# Designing a minibinder for a VOC family protein

The target is a VOC family protein from Flavobacteriia.

Target sequence: MAHLPAWIEIPVTDLDRAENFYSSIMGIEFRRINLGNGLILSLFPTKPNEVGGALACLPSHYHPGETGPLVYLNTESVEACINLVEDAGGVVIVPLTQISEERGYMAVFRDSEGNRVGIMGSM

Starting binder: HSDSDASSDAADDALEEALEEGIIQLLMKIALLINWVLKESEENPEMGREFEELLEEFERRQQAAKSNREKIQIAKEFIQRLRELIRRYRRRSQ

Computed backbone of the complex, before any changes:
């Protein structure tokens, strides 16, 4: 059964800075695809049955900001991730918080680009 | 006169902006198709190899294009080739 979200894009103004931020806090590597006309995507690594997503850079169409939808990204350790955010160039907004014994933990940060982004997973 | 010249220049600028917006919208569609192809090719290396060849050709043609009209045609052709690639490999798996 398909997930309700089909694709996620996180707007960025500096792809190198944003890739470094997310790589530092989450330990992931991006695949960068230059589509032309200034549009460049950095694809999140995803498994076949996961919702895909990208960092999207095109200043005329993608505008980082603190308002709007709040996306929660999966992570193996919310504590490890959130503890790295400020050294990576972000700001912790909501620190490590237990949702429930069954659901695990969450946190919210402002990324290097100014977006509000959540994380969810185990401690 | 100068008003007429200014109006004509504004119309030309509006056309080029529309063509550039059209290109960008095609590229956004391509991004979704690329995501689909990459997911389908996770367990099909042959499909992945064909995709990489198509992507390299697209990138070269886009870089070499000299007008927004050329870029639009190149993007439309790439969309058609990605759809054909997906259709071909889905038929094999069925």
């Amino acid at each position: 059964m398909a997930h309700l979200p089909a694709w996620i894009e996180i707007p960025v103004t500096d792809l190198d800075r944003a890739e470094n931020f997310y790589s530092s806090i989450m330990g992931i590597e991006f695949r960068r695809i230059n589509l032309g006309n200034g549009l460049i995507l950095s694809l999140f690594p995803t498994k076949p049955n996961e919702v895909g997503g990208a960092l999207a850079c095109l200043p005329s169409h993608y505008h980082p900001g603190e308002t709007g939808p709040l996306v929660y990204l999966n992570t193996e350790s919310v504590e490890a991730c959130i503890n790295l955010v400020e050294d990576a160039g972000g700001v912790v907004i909501v620190p490590l918080t237990q949702i429930s014994e069954e659901r695990g933990y969450m946190a919210v940060f402002r990324d290097s680009e100014g977006n509000r982004v959540g994380i969810m997973g185990s401690m | 006169h100068s008003d007429s010249d200014a109006s004509s220049d504004a119309a030309d600028d509006a056309l080029e902006e529309a063509l550039e917006e059209g290109i960008i919208q095609l590229l956004m569609k391509i991004a979704l198709l690329i995501n689909w192809v990459l997911k389908e090719s996770e367990e099909n290396p042959e499909m992945g190899r064909e995709f990489e060849e198509l992507l390299e050709e697209f990138e070269r043609r886009q870089q070499a294009a000299k007008s927004n009209r050329e870029k639009i045609q190149i993007a439309k052709e790439f969309i058609q080739r990605l759809r054909e690639l997906i259709r071909r490999y889905r038929r094999r798996s069925q």

All structures and binding effects described here are computed, not measured.

## Along the binder's helices

Q: Is complex formation predicted to be favoured or disfavoured by serine in place of binder Ala31, glutamine in place of Glu42 and leucine in place of Glu52?

A: Disfavoured, so the starting binder remains the reference, the best design so far. In the first helix, Ser31 makes little contact, like the alanine, while Gln42 adds a hydrogen bond to the backbone of target Thr46. In the second, Leu52 forfeits the salt bridge to target Arg31, a plausible cause of the decline.

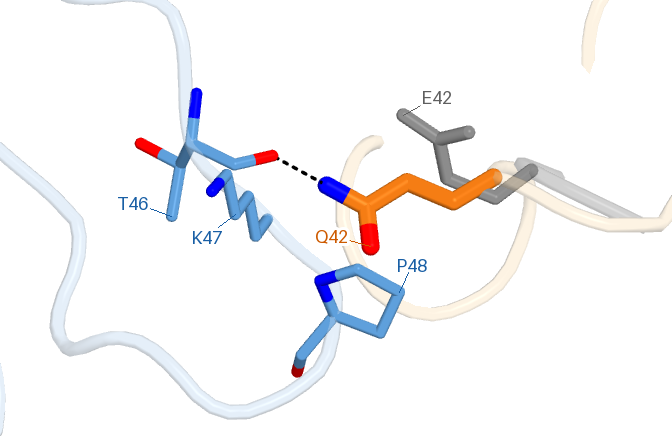
Glutamine (orange) in place of binder Glu42 (gray), with target Thr46, Lys47 and Pro48 (blue). These views use one predicted model apiece and draw its polar contacts as dashes; the text goes by what most predictions agree on, which may be fewer bonds.

Q: Does phenylalanine in place of binder Gln62 improve or worsen modelled binding?

A: Neither; it looks neutral and is not kept. The second-helix ring settles against target Gly36 and Asn37, but binder Ile23 and Leu27 lose their packing there, perhaps cancelling the gain.

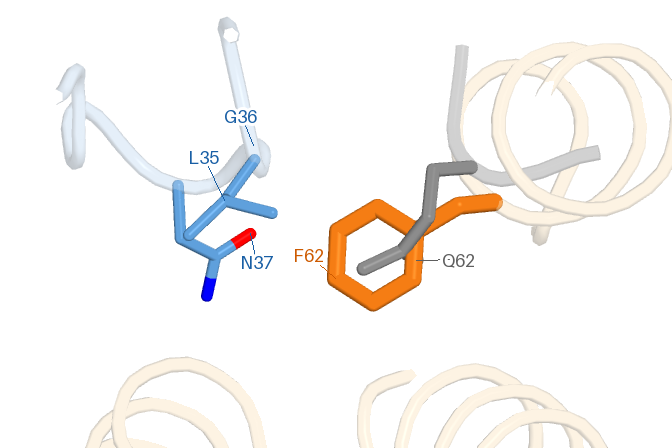
Phenylalanine in place of binder Gln62, with target Leu35, Gly36 and Asn37.

Q: With tyrosine in place of binder Ile24 and glutamine in place of both Glu52 and Lys71, does predicted binding drop?

A: Yes, it drops, and the reference stands. Tyr24 hydrogen-bonds to target Tyr62, but binder Met28 loses contact with target His61 and Tyr62. Gln52 offers target Arg31 a hydrogen bond instead of a salt bridge, and third-helix Gln71 remains peripheral. Either loss could matter.

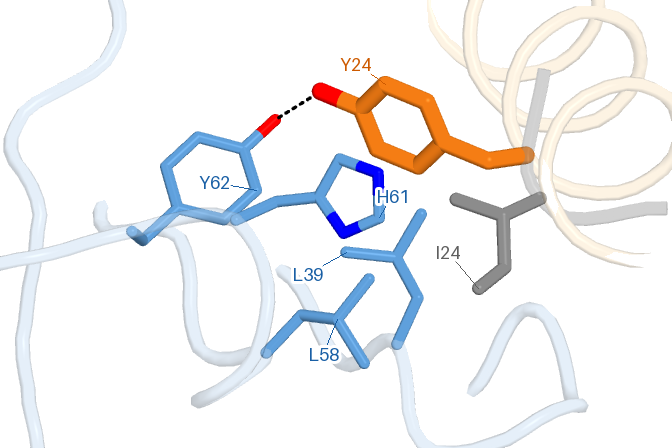
Tyrosine in place of binder Ile24, with target Leu39, Leu58, His61 and Tyr62.

## Around target Leu35 and Asn37

Q: Would tyrosine in place of binder Leu27 be expected to improve or spoil binding?

A: It seems to do neither, and leucine stays. From the first helix, tyrosine hydrogen-bonds to the backbone of target Leu35 and packs more widely, but contacts lost by binder Ile23 and Met28 may offset this.

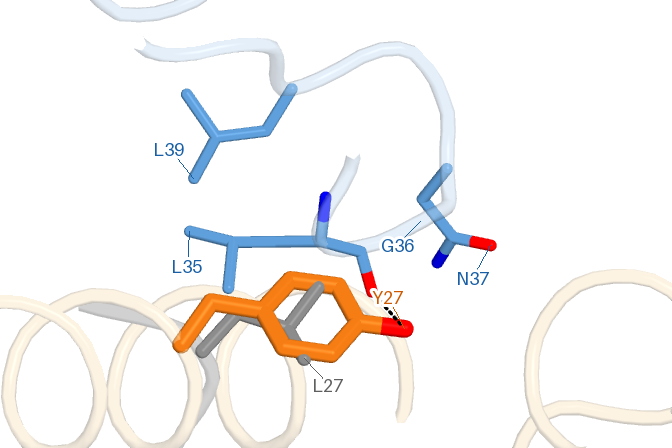
Tyrosine in place of binder Leu27, with target Leu35, Gly36, Asn37 and Leu39.

Q: Is modelled complex formation favoured or disfavoured by tyrosine in place of binder Ile23?

A: Strongly disfavoured, so isoleucine stays. Either side chain rests against target Asn37 from the first helix, and the contacts do not explain the loss.

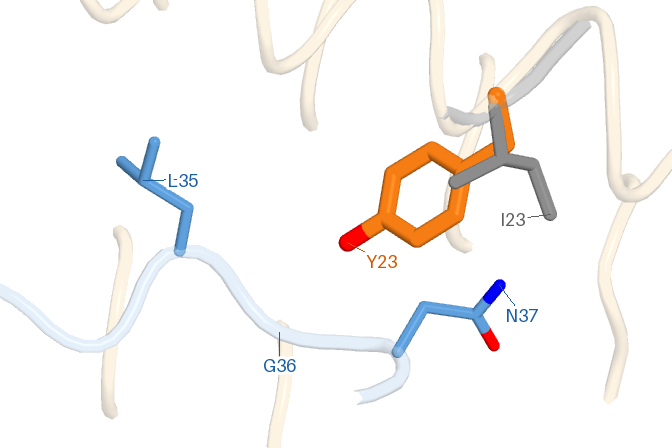
Tyrosine in place of binder Ile23, with target Leu35, Gly36 and Asn37.

Q: Does leucine in place of binder Ala31 improve or worsen predicted binding?

A: Neither, and the reference is unchanged. The longer hydrophobic side chain reaches target Trp7 and Leu41, while binder Leu27 loses contact with target Gly36.

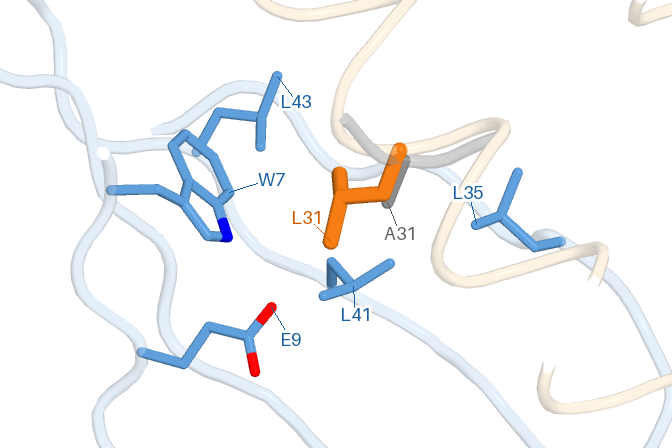
Leucine in place of binder Ala31, with target Trp7, Leu35 and Leu41.

Q: Consider glutamine in place of both binder Leu27 and Glu42, with phenylalanine in place of Gln62: does computed binding drop?

A: No, it climbs, and this design becomes the reference. The Gln27 amide hydrogen-bonds to the target backbone at Leu35 and Gly36, which leucine's side chain cannot do. Gln42 bonds to the backbone of target Thr46, and Phe62 covers target Gly36 and Asn37. Phe62 alone looks neutral, suggesting that the glutamines or the combination matter.

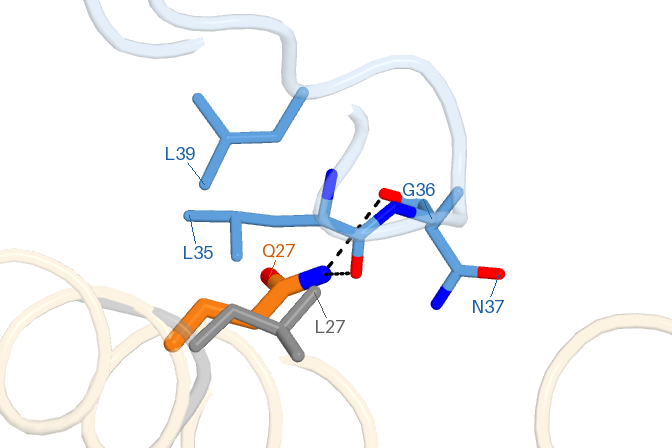
Glutamine in place of binder Leu27, with target Leu35, Gly36, Asn37 and Leu39.

## The target's loops and exposed backbone

Q: Is binding expected to improve or suffer with tryptophan in place of binder Leu32 and arginine in place of both Lys39 and Lys71?

A: It suffers greatly, and the edits are discarded. In the reference, Leu32 meets target Trp7, Lys39 meets target Pro48 and Glu50, and Lys71 bonds to target Asn37. Larger side chains may fit poorly, but the modelled complex is too uncertain to show why.

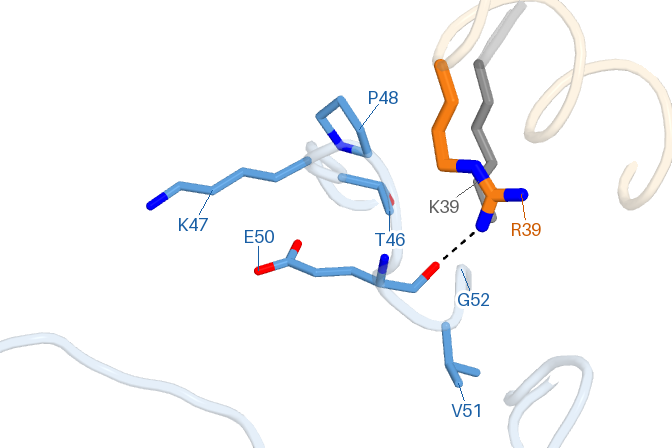
Arginine in place of binder Lys39, with target Thr46, Lys47, Pro48 and Glu50.

Q: Does the prediction favour or disfavour complex formation with glutamine in place of binder Glu59?

A: It favours it, and Gln59 joins the reference. Glutamate only grazes target Asn34 from the second helix, whereas glutamine hydrogen-bonds to its backbone. The amide's ability to donate a hydrogen bond probably helps, although binder Ile34 loses contact with target Ile33.

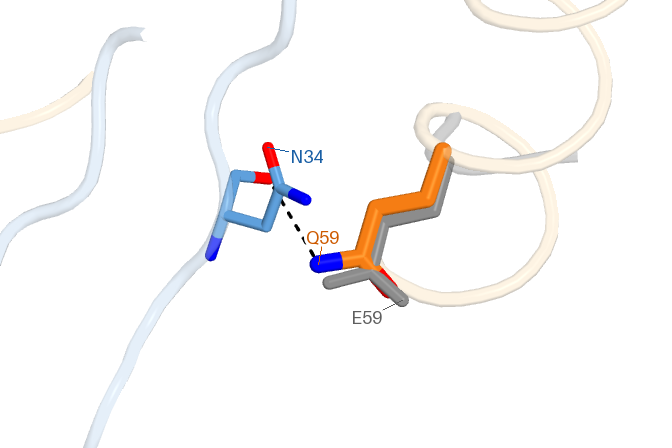
Glutamine in place of binder Glu59, with target Asn34.

Q: Do phenylalanine in place of binder Leu32 and histidine in place of Phe62 improve or worsen modelled binding?

A: They worsen it and are dropped. Phe32 still lies against target Trp7, but the more polar His62 keeps target Gly36 while losing Asn37. Binder Glu21 also loses its hydrogen bond to target His61. Neither edit can be blamed alone.

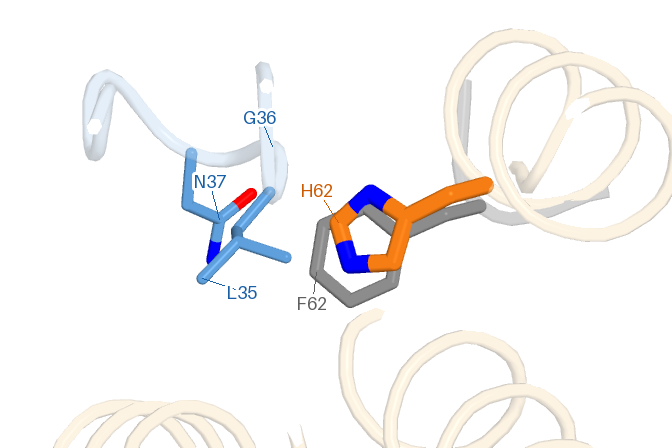
Histidine in place of binder Phe62, with target Leu35, Gly36 and Asn37.

Q: With leucine in place of binder Ile24 and aspartate in place of Asn35, does predicted binding fall?

A: No, it rises, and both first-helix edits enter the reference. Leu24 keeps target His61 but loses Leu58, and Asp35 stays against target Trp7. The benefit may be indirect: binder Ile34 regains target Ile33, and binder Lys39 gains target Thr46 and Lys47.

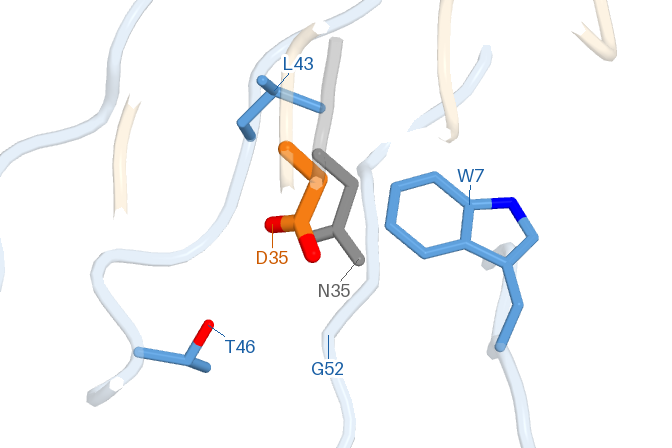
Aspartate in place of binder Asn35, with target Trp7, Leu43, Thr46 and Gly52.

## The target's strands and aromatic side chains

Q: Would leucine in place of binder Ser8, aspartate in place of Glu52 and lysine in place of Arg88 improve or spoil computed binding?

A: They seem to do neither and are not kept. Asp52 preserves the salt bridge to target Arg31, suggesting that charge matters more than length. The other positions have no lasting target contact.

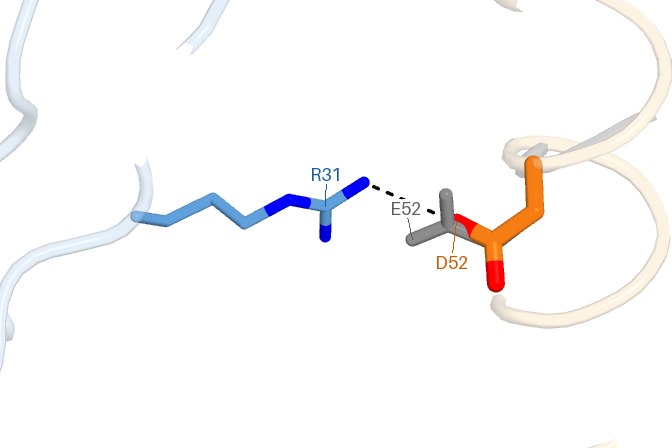
Aspartate in place of binder Glu52, with target Arg31.

Q: Is predicted complex formation favoured or disfavoured by serine in place of binder Leu24 and methionine in place of Gln27?

A: Strongly disfavoured; the reference stands. Small Ser24 scarcely reaches target His61, and Met27 retains packing but loses the backbone hydrogen bonds to target Leu35 and Gly36. Both losses may contribute.

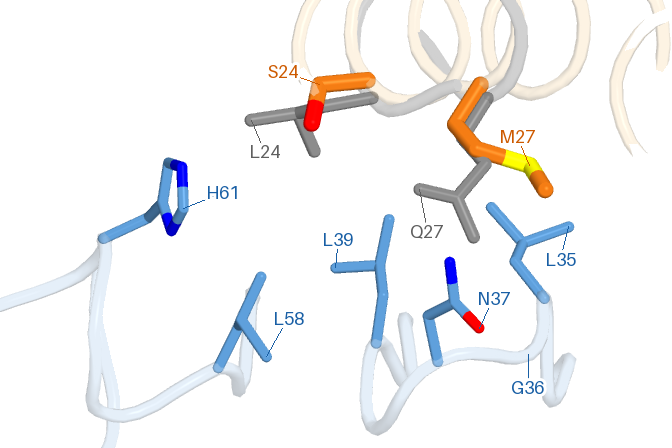
Methionine in place of binder Gln27 and serine in place of Leu24, with target Leu35, Gly36 and His61.

Q: Do phenylalanine in place of binder Met28, tyrosine in place of Phe58 and aspartate in place of Glu84 improve or worsen modelled binding?

A: Neither, so none is kept. Phe28 trades target Leu39 for His61. Second-helix Tyr58 stays against target Leu35 and adds a hydrogen bond to its backbone, while Asp84 makes no steady contact.

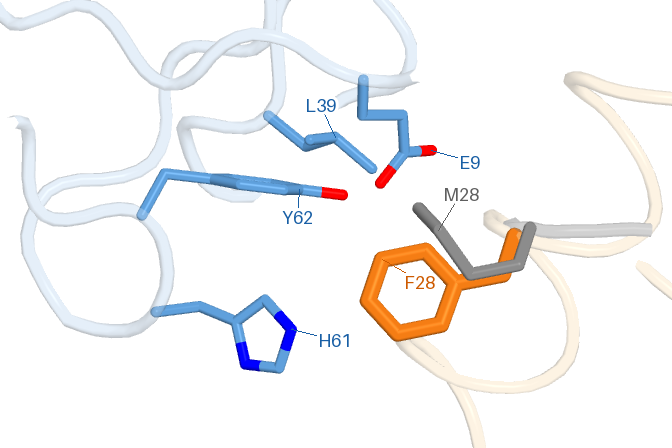
Phenylalanine in place of binder Met28, with target Glu9, Leu39, His61 and Tyr62.

Q: Consider tyrosine in place of binder Leu32: does predicted binding drop?

A: No, it holds steady, and leucine stays. Both lean on target Trp7 from the first helix, so a ring appears tolerated without adding anything.

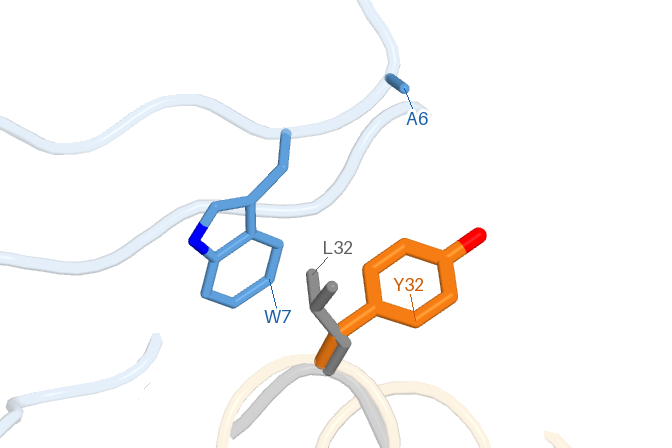
Tyrosine in place of binder Leu32, with target Ala6 and Trp7.

Q: Is arginine in place of binder Gln27 expected to improve or spoil binding?

A: It tends to spoil it, so glutamine stays. Arginine keeps the packing and the bond to target Gly36 but loses the one to the Leu35 backbone. Glutamine's shorter, neutral amide probably matches this stretch better.

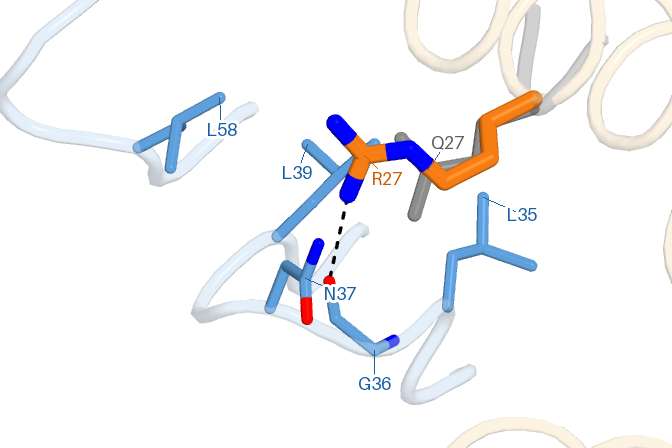
Arginine in place of binder Gln27, with target Leu35, Gly36 and Leu39.

Q: Is modelled complex formation favoured or disfavoured by lysine in place of binder Leu24, methionine in place of Gln27 and alanine in place of Phe58?

A: Heavily disfavoured, and the edits are discarded. Lys24 meets target Leu58 instead of His61, Met27 lacks the backbone hydrogen bonds, and little Ala58 no longer covers target Leu35. Their shares of the loss cannot be separated.

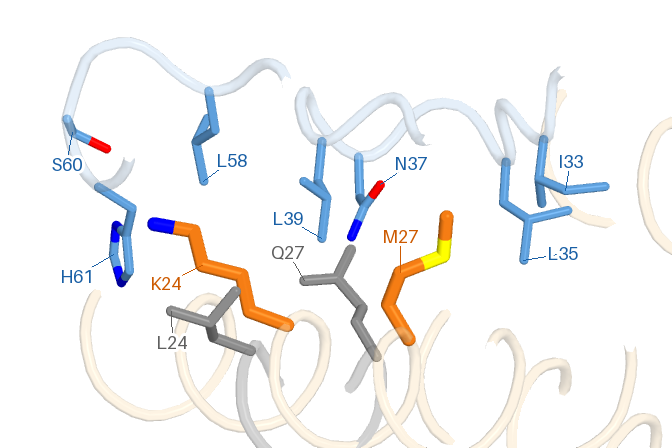
Methionine in place of binder Gln27 and lysine in place of Leu24, with target Ile33, Leu35, Leu58 and His61.

## The interface's surroundings and the second helix

Q: Do valine in place of binder Leu15 and arginine in place of Gln73 improve or worsen computed binding?

A: Neither; the reference stands. These positions, in the first and third helices, have no persistent target contact before or after.

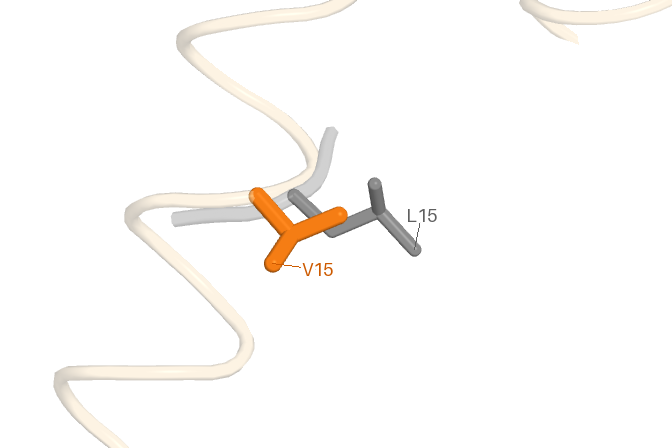
Valine in place of binder Leu15, with no target residue near enough to draw.

Q: With asparagine in place of binder Gln59 and tyrosine in place of Phe62, does predicted binding drop?

A: Yes, sharply, and neither is kept. Asn59 seems too short to hold the backbone of target Asn34, and binder Tyr62 keeps target Gly36 but loses Asn37. Either edit could be responsible.

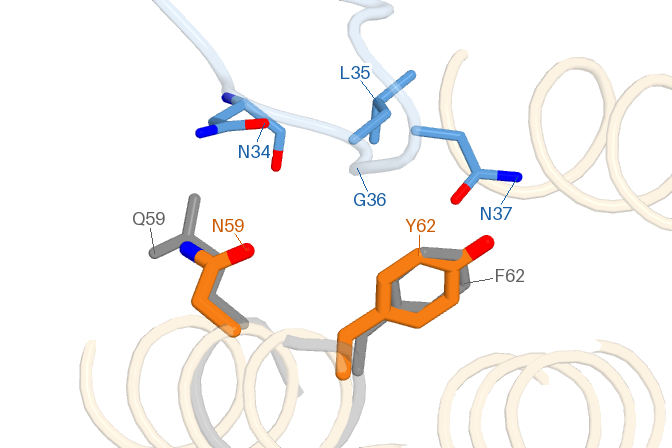
Tyrosine in place of binder Phe62 and asparagine in place of Gln59, with target Asn34 through Asn37.

## The whole interface

The best design overall: HSDSDASSDAADDALEEALEEGILQLQMKIALLIDWVLKESQENPEMGREFEELLEEFQRRFQAAKSNREKIQIAKEFIQRLRELIRRYRRRSQ

It carries Leu24, Gln27, Asp35, Gln42, Gln59 and Phe62. Its interface is confidently modelled, and it is predicted to bind far better than the starting binder.

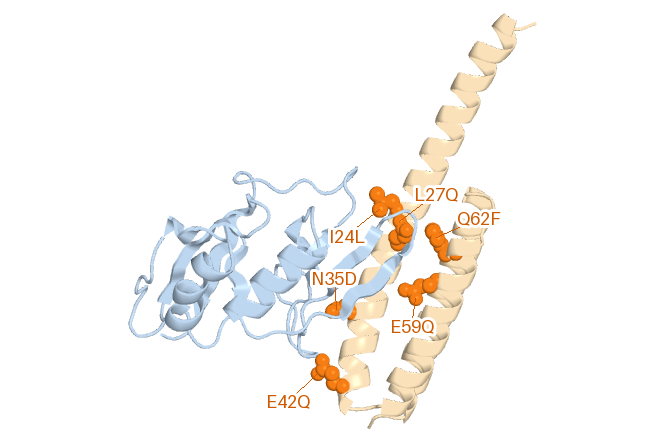
The final complex, with the target pale blue, the binder pale orange and side chains changed from the start as orange spheres.

The predictions favour a binder that hydrogen-bonds to the target backbone from Asn34 to Gly36. Glutamines at binder positions 27 and 59 have the clearest support, each from a single edit. Around them, the favoured design places hydrophobic side chains: Ile34 and Leu55 on target Ile33, Phe58 on target Leu35, Phe62 on target Gly36 and Asn37, and Leu24 on target His61.

Elsewhere, the predictions favour an acidic binder residue 52 opposite target Arg31, and Lys39 and Gln42 at the target's Thr46 loop, though this evidence comes from combined edits. Target Trp7 accepts leucine or tyrosine at binder position 32, alongside Asp35.

The predictions argue against tyrosine at binder position 23 and arginine at 27. Less certainly, they discourage methionine at 27, much smaller side chains at 24 or 58, a shorter amide at 59, polar rings at 62, and enlarging 32, 39 and 71 together.